# Mutations at a minibinder's interface with an LprI N-terminal domain-containing protein

Target, a lysozyme inhibitor LprI N-terminal domain-containing protein from Nitratireductor: MRHLVLAALLATASPVGAEDVPEHQLSDWQQKKCATFTQAYEAALKQLGTDDLRPEFLASQQAFMDSQCMDRKTLCPASGKELEIANIVSLEMIHLGASGTFLPYDCR

Starting binder, 82 residues: QEFPGPLNAEERAVVDEMERLYREAKRLNAGSPEKLARIDDAFRLALKNFRQYQRIVLANGPESASPQRVLAFFQKLLAIIQ

Backbone model:
Amino acid sequence: MRHLVLAALLATASPVGAEDVPEHQLSDWQQKKCATFTQAYEAALKQLGTDDLRPEFLASQQAFMDSQCMDRKTLCPASGKELEIANIVSLEMIHLGASGTFLPYDCR
Amino acid sequence: QEFPGPLNAEERAVVDEMERLYREAKRLNAGSPEKLARIDDAFRLALKNFRQYQRIVLANGPESASPQRVLAFFQKLLAIIQ
């Protein structure tokens, strides 16, 4: 048998596949989405200030970003300023080409 | 697309205009399945945004949020997609 094993090559490919996507290394698209979200959110905070923002709002946005935008625990905006920040961020994400399902804003 | 409870005249005008813009955007982009899907996504975001506006007003009073900002949000979404 001249070719030792197609299965052996497939077995090495399987371990290589796991190594190609480490747990902490996201797809390029996910990384771009989360970087854009983070930049838009931080810019909105700088422009509008943090007065009238609930600690819960700030904590939820930080937790989303800390999870590299993977842990979509949604929050319902509860003030005009919270909604304005959410809308600014949402427009930037749609501009990037992200789906609305990426966004961490939902009420029910 | 329906909203809970009776809408005042300003709210009704916003909803009617959002629906008009939605239908027009779909008509103009009927040849692009990708754009149609994005337009549908944008309309769902706008409806969610309207419900968020309603909750804020209910909790904080009628001057705490504006339905015109919901319409503006949807118009901006559509401009990005088209």

The site comprised a helical stretch of the target, including L83, E84, N87, S90, L91, I94 and H95, and the flanking loops around P77 and from G97 to R108. The binder faced it with helices 2 and 3. Binding was never measured, and every structure and effect described here was computed. Each candidate was made from, and compared with, the current lead, initially the starting binder.

## Helices 2 and 3 and their connecting loop

R69->E was predicted to bind much worse. On helix 3, R69 had formed a salt bridge with target E84, whereas glutamate found no stable partner. Binder L45 and K48 also lost packing against target G100 and D106, respectively. The charge reversal probably replaced attraction with repulsion.

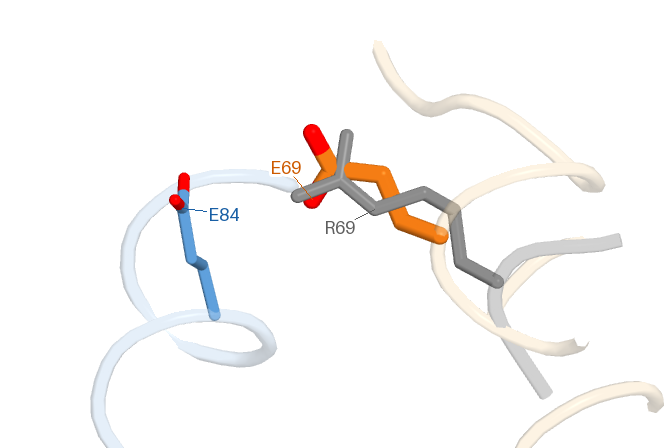
R69->E beside target E84, with the old side chain gray, the new one orange and target residues blue. Only one of the repeated predictions is pictured each time, with dashes for its possible hydrogen bonds; the description keeps to bonds found in a majority of the models.

Predicted binding was far weaker with L45->F/Y53->E, both on helix 2. L45 had rested against target I94, G100 and L103, while Y53 only grazed target L83. The candidate could not be placed reliably, so neither crowding by phenylalanine nor the added charge could be singled out.

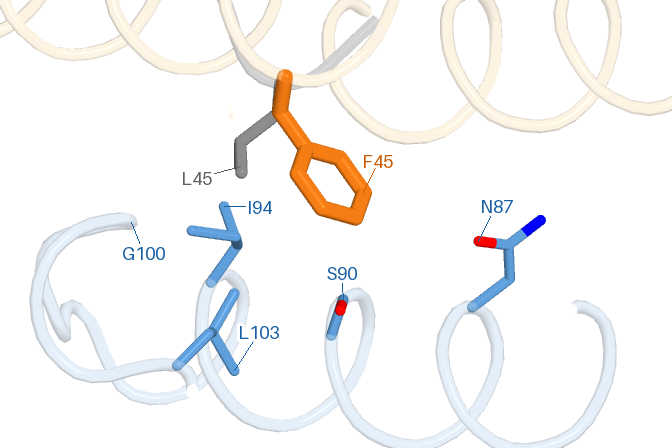
L45->F overlaid on the earlier pose, with target I94, G100 and L103.

K76->F, on helix 3, was predicted to diminish binding sharply. Lysine had lain against target L91, as its flexible hydrocarbon stem allows. Although phenylalanine might seem a natural partner for leucine, the modelled complex became uncertain, leaving no dependable contacts to explain the loss.

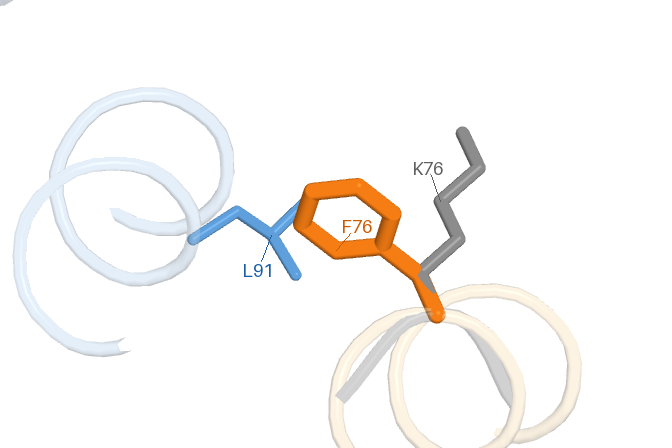
K76->F superimposed on the earlier pose, beside target L91.

S64->T left predicted binding essentially unchanged. Both serine and threonine at this loop position only brushed target G80, so the extra methyl group apparently had little to engage.

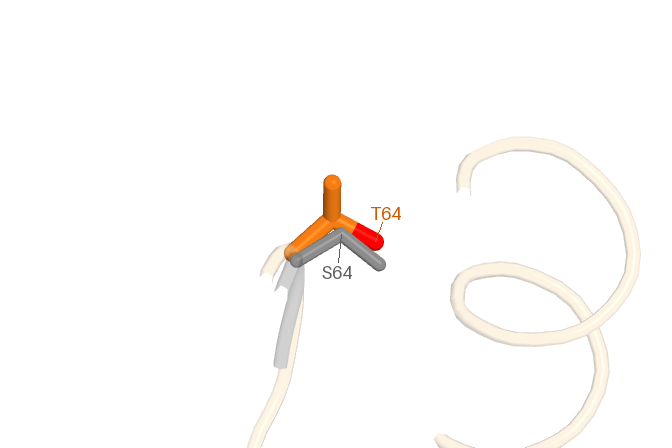
Close-up of S64->T, with no target residue near enough to draw.

The I80->L candidate was predicted to bind worse. Isoleucine, on helix 3, had touched target L91, I94 and H95; leucine kept L91 and H95 but not I94. Since the two are isomers, shape probably mattered more than hydrophobicity. The starting binder remained the current lead.

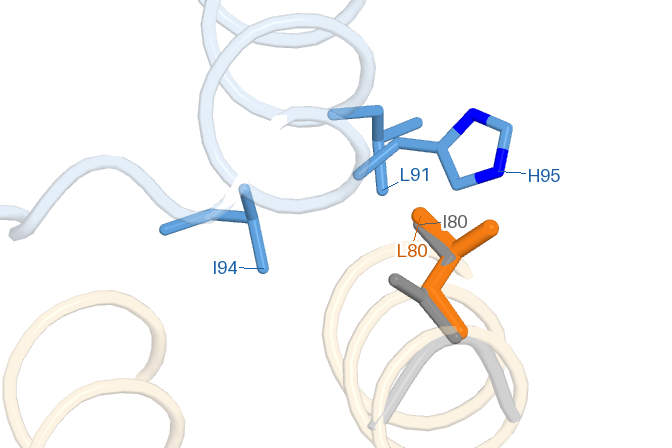
I80->L against target L91, I94 and H95.

S64->A/S66->D was predicted to boost binding and became the current lead. Where S64 had skimmed target G80, A64 made a backbone-to-backbone hydrogen bond with it. Loop position 66 had no lasting target contact before or after. Binder Q52 gained packing against target C76 and a hydrogen bond to the P77 backbone, and binder R55 bonded to the backbone of target R108. At the other end, binder R38 and D41 lost their hydrogen bonds to the target backbone, and L45 eased away from target I94. The binder may have settled differently on the site, but neither mutation was tested alone.

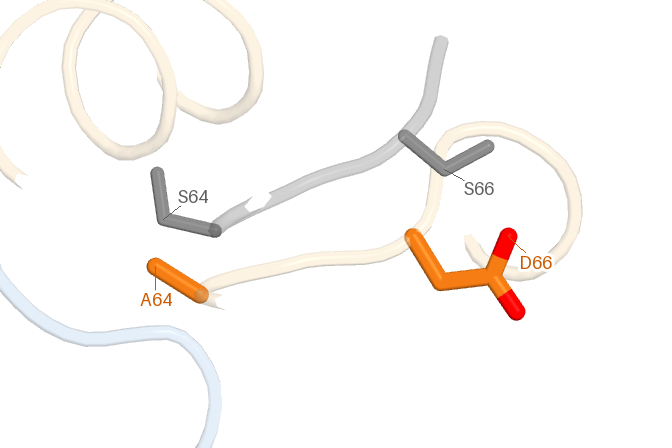
Close-up of S64->A/S66->D, with no target residue within drawing range.

## The faces opposite target L83 and N87

With N49->L, predicted binding was much weaker. The asparagine, on helix 2, had hydrogen-bonded to target N87. Leucine is similar in size but has no polar group, which may have mattered, although the candidate's placement was too uncertain to show this.

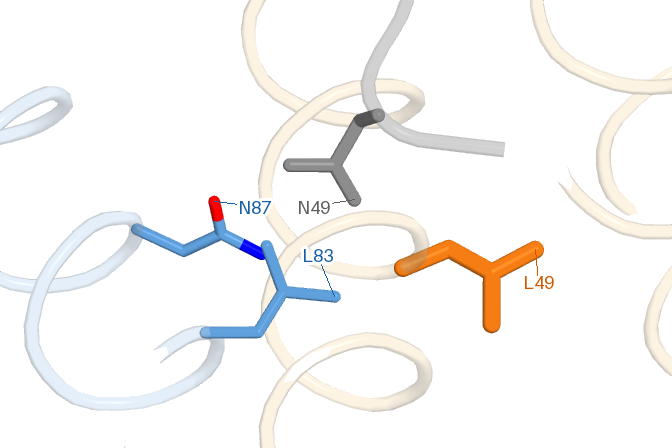
N49->L laid onto the earlier pose, near target L83 and N87.

I56->W, also on helix 2, was predicted to bind far worse. Isoleucine had fitted against target A78, S79 and L83; tryptophan exchanged A78 for G80. The backbone bond between binder A64 and target G80 disappeared, as did binder Q52's contacts with target C76 and the P77 backbone. Binder R38 regained its bond to target I94 and D41 engaged target S99, evidently without compensating. The bulky ring probably pushed the neighboring loops apart.

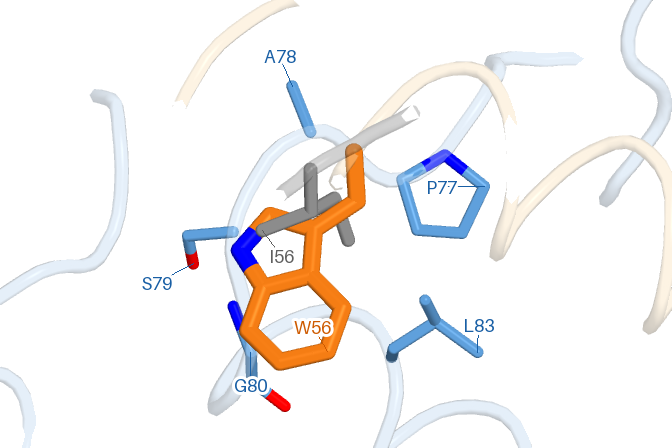
I56->W beside target P77, A78, S79, G80 and L83.

A large drop in predicted binding followed N49->Q/F73->N. N49 had bonded to target N87, and F73, on helix 3, had covered target N87 and L91. Lengthening one side chain while making the other small and polar left no trustworthy pose, and the effects could not be separated.

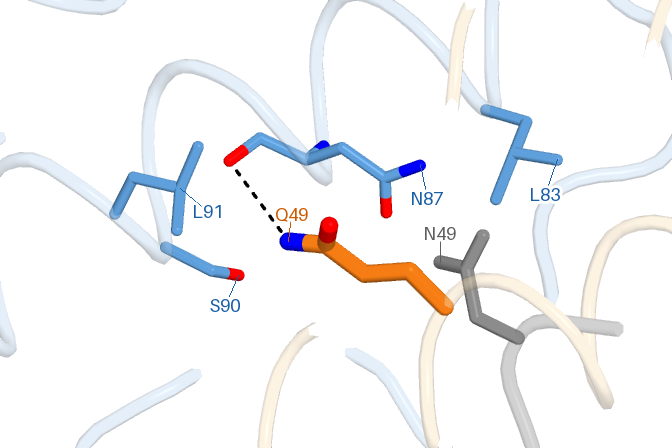
N49->Q near target L83, N87, S90 and L91.

L45->V/F73->Q was likewise predicted to diminish binding greatly. Valine packed against target I94, which L45 scarcely reached in the current lead. Glutamine kept F73's contact with target N87 but lost L91. That missing hydrophobic contact was a plausible cause, though valine may have contributed.

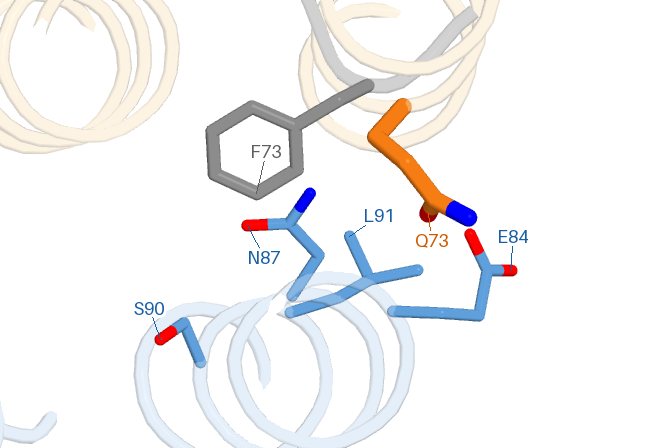
F73->Q with target E84, N87, S90 and L91.

F73->V alone gave far weaker predicted binding. Valine still touched target N87 and L91, so the contact partners did not explain the result. Its much smaller side chain presumably covered them less fully.

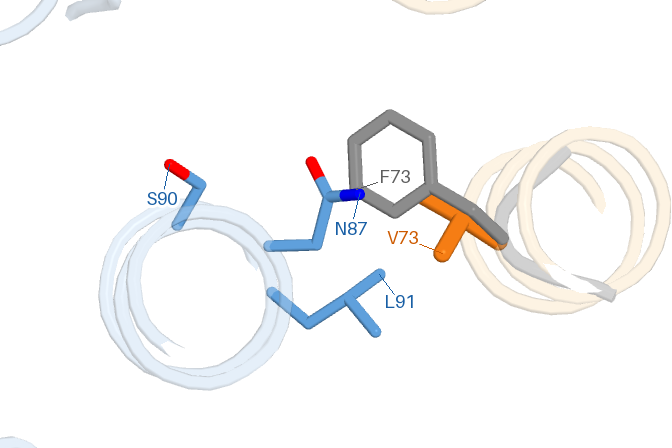
F73->V facing target N87, S90 and L91.

The F73->L candidate was also predicted to bind much worse, again with target N87 and L91 still in contact. Even a larger aliphatic group did not replace phenylalanine, suggesting that this surface suited a broad, flat ring.

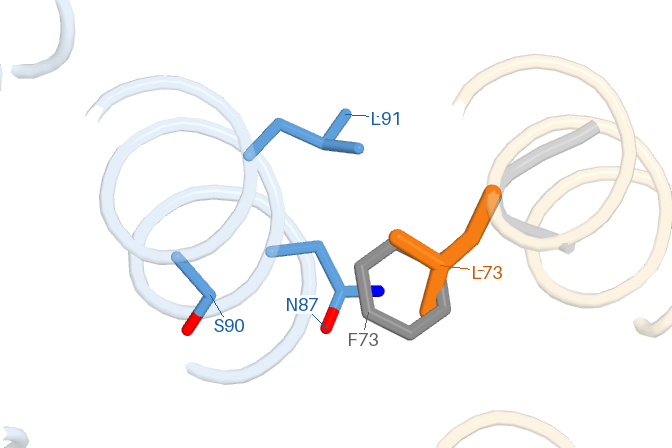
F73->L facing target N87, S90 and L91.

N49->R was predicted to bind better and was carried forward, with A64 and D66, as the current lead. Arginine kept the hydrogen bond to target N87, added others to S90 and the A86 backbone, and packed against L83, A86 and N87. Binder R38 and D41 recovered their bonds to the backbones of target I94 and G100, and L45 again lay against I94, although binder Q52 lost target C76 and its bond to P77. Arginine's long stem and hydrogen-donating tip appeared well matched to this partly nonpolar, partly polar patch.

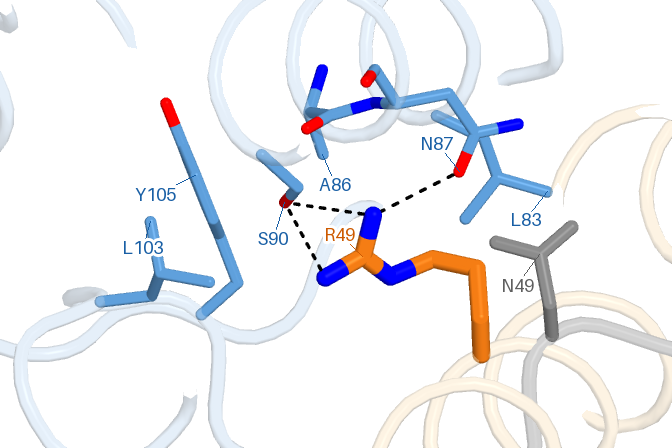
N49->R among target L83, A86, N87, S90, L103 and Y105.

## Around target S90, L91 and I94

Predicted binding was much weaker for R38->S/F73->E. R38, on helix 2, had reached the backbone of target I94, and F73 had lain across target N87, S90 and L91. No reliable complex emerged. The earlier single mutations suggested that losing the ring could suffice, leaving the role of R38 unresolved.

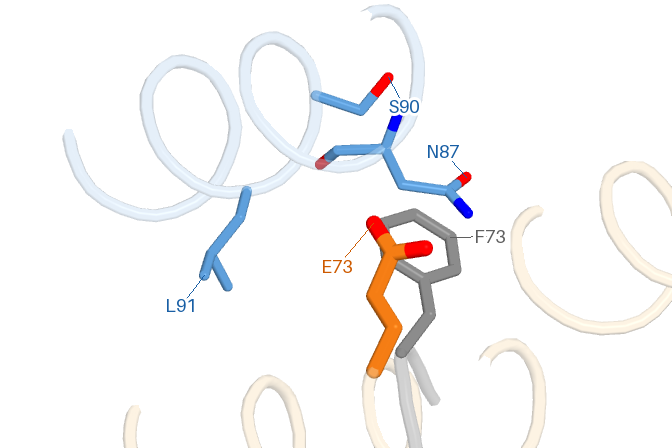
F73->E near target N87, S90 and L91.

K76->F/L77->Q was predicted to bind far worse. Both original helix 3 residues had contacted target L91, and L77 also met target I94. The binder adopted a different pose in which neither replacement held a steady contact. A polar residue at 77 may have suited this hydrophobic patch poorly, but K76->F had already been unfavorable alone in the starting binder.

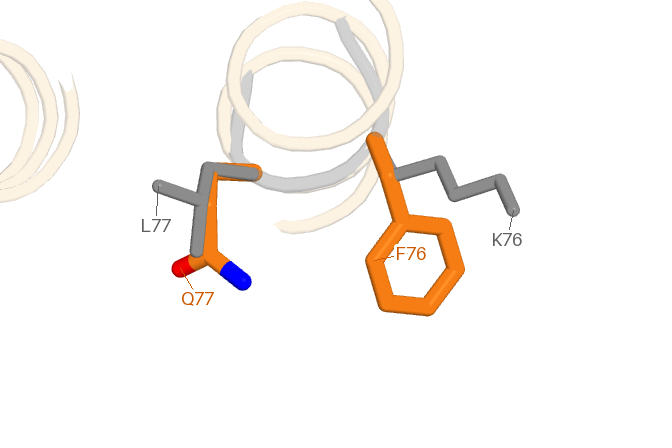
K76->F/L77->Q, with the old binder laid onto the new pose and no target residue close enough to draw.

R49->I was predicted to diminish binding substantially. Isoleucine retained packing against target L83 and N87 but lost A86 and all of arginine's hydrogen bonds. Binder R38 and D41 again released the target backbone, and L45 lost target L103. A short, nonpolar side chain seemed unable to anchor helix 2 here.

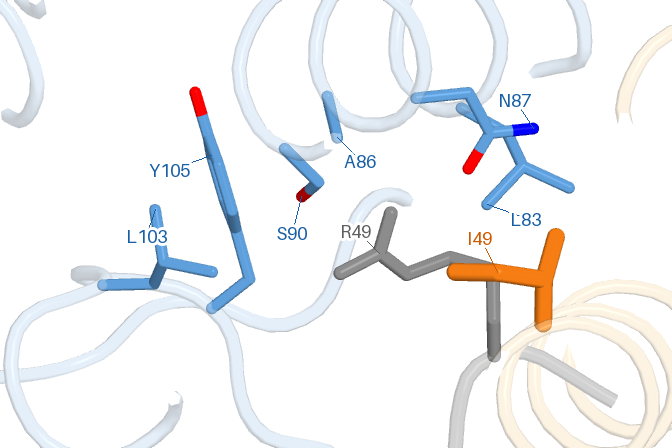
R49->I among target L83, A86, N87, S90, L103 and Y105.

For L45->I/R49->K, predicted binding was far weaker. Lysine preserved the hydrogen bonds to target A86, N87 and S90 but packed only against N87. I45 kept target I94 and traded L103 for G100. Binder Q52 gained target L83 but lost its bond to the Y105 backbone, and binder I80 lost target I94. Retaining the charge and hydrogen-bond partners at 49 was thus insufficient in this pair, though either mutation could have been responsible.

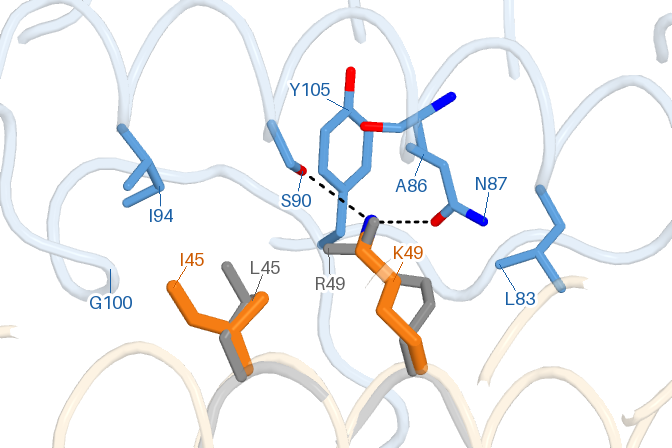
L45->I/R49->K with target A86, N87, S90, I94 and G100.

R49->F was predicted to bind much worse. The ring packed broadly against target L83, A86, N87, S90 and Y105, but could not supply arginine's hydrogen bonds. Binder K48 exchanged its salt bridge with target D106 for a bond to the Y105 backbone, Q52 lost that backbone while gaining target C76, and R55 left target C107. Together with leucine and isoleucine, this suggested that packing could not replace polar bonding at 49.

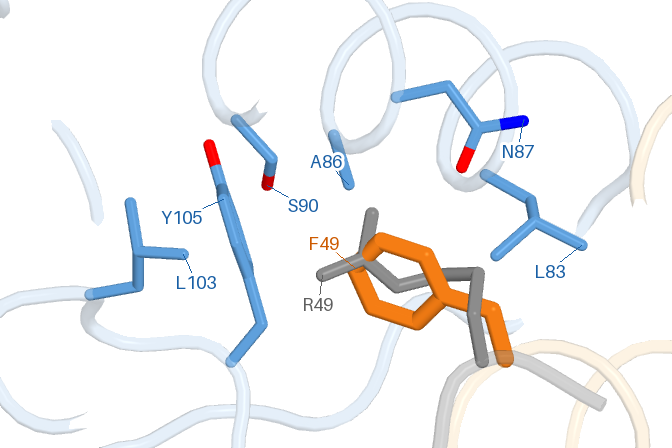
R49->F among target L83, A86, N87, S90, L103 and Y105.

I80->V made no appreciable difference to predicted binding and was not retained. Valine kept target L91 and H95 but lost I94, and binder K48 no longer sat near the like-charged target R72. Leucine had also lost I94, so that contact alone could not explain its weaker predicted binding. The beta-branching shared by valine and isoleucine may have mattered, although the comparisons involved different leads.

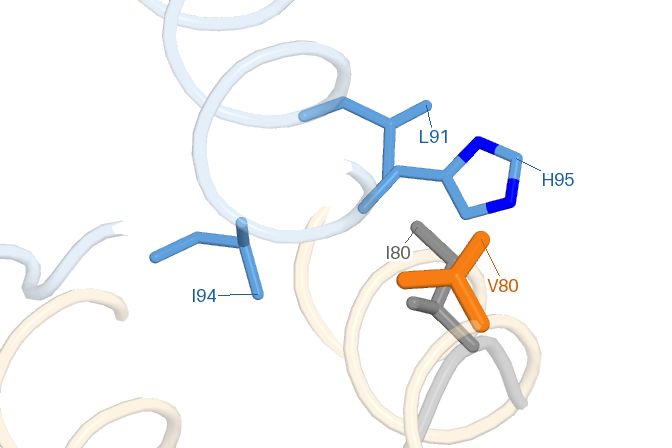
I80->V against target L91, I94 and H95.

## The interface as a whole

The best design carried N49->R/S64->A/S66->D. It was predicted to bind far better than the starting binder, with a confidently modelled interface.

Final sequence: QEFPGPLNAEERAVVDEMERLYREAKRLNAGSPEKLARIDDAFRLALKRFRQYQRIVLANGPEAADPQRVLAFFQKLLAIIQ

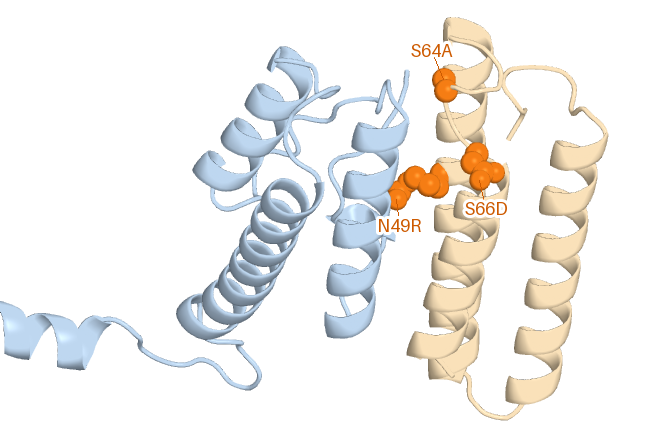
The final complex, with the target pale blue, the binder pale orange and side chains that differ from the start as orange spheres.

The predictions favored a long hydrogen-bond donor at binder position 49, with arginine reaching target A86, N87 and S90 while packing against L83. Beside it, they favored phenylalanine at 73, across target N87, S90 and L91, and arginine at 69, opposite target E84.

Around target L91 and I94, the preferred design kept L45, K76, L77 and I81, with a beta-branched residue at 80, though L45 and L77 were never changed alone and I81 was untested. Near target A78 to G80, the predictions favored a compact isoleucine at 56 and the A64/D66 pair. Binder R38, D41, Q52 and R55 bonded to the target backbone and K48 paired with target D106, but their individual importance was not established.

The mutations to avoid, according to the predictions, were nonpolar residues at 49, smaller aliphatic ones at 73, glutamate at 69, tryptophan at 56, phenylalanine at 76 and leucine at 80.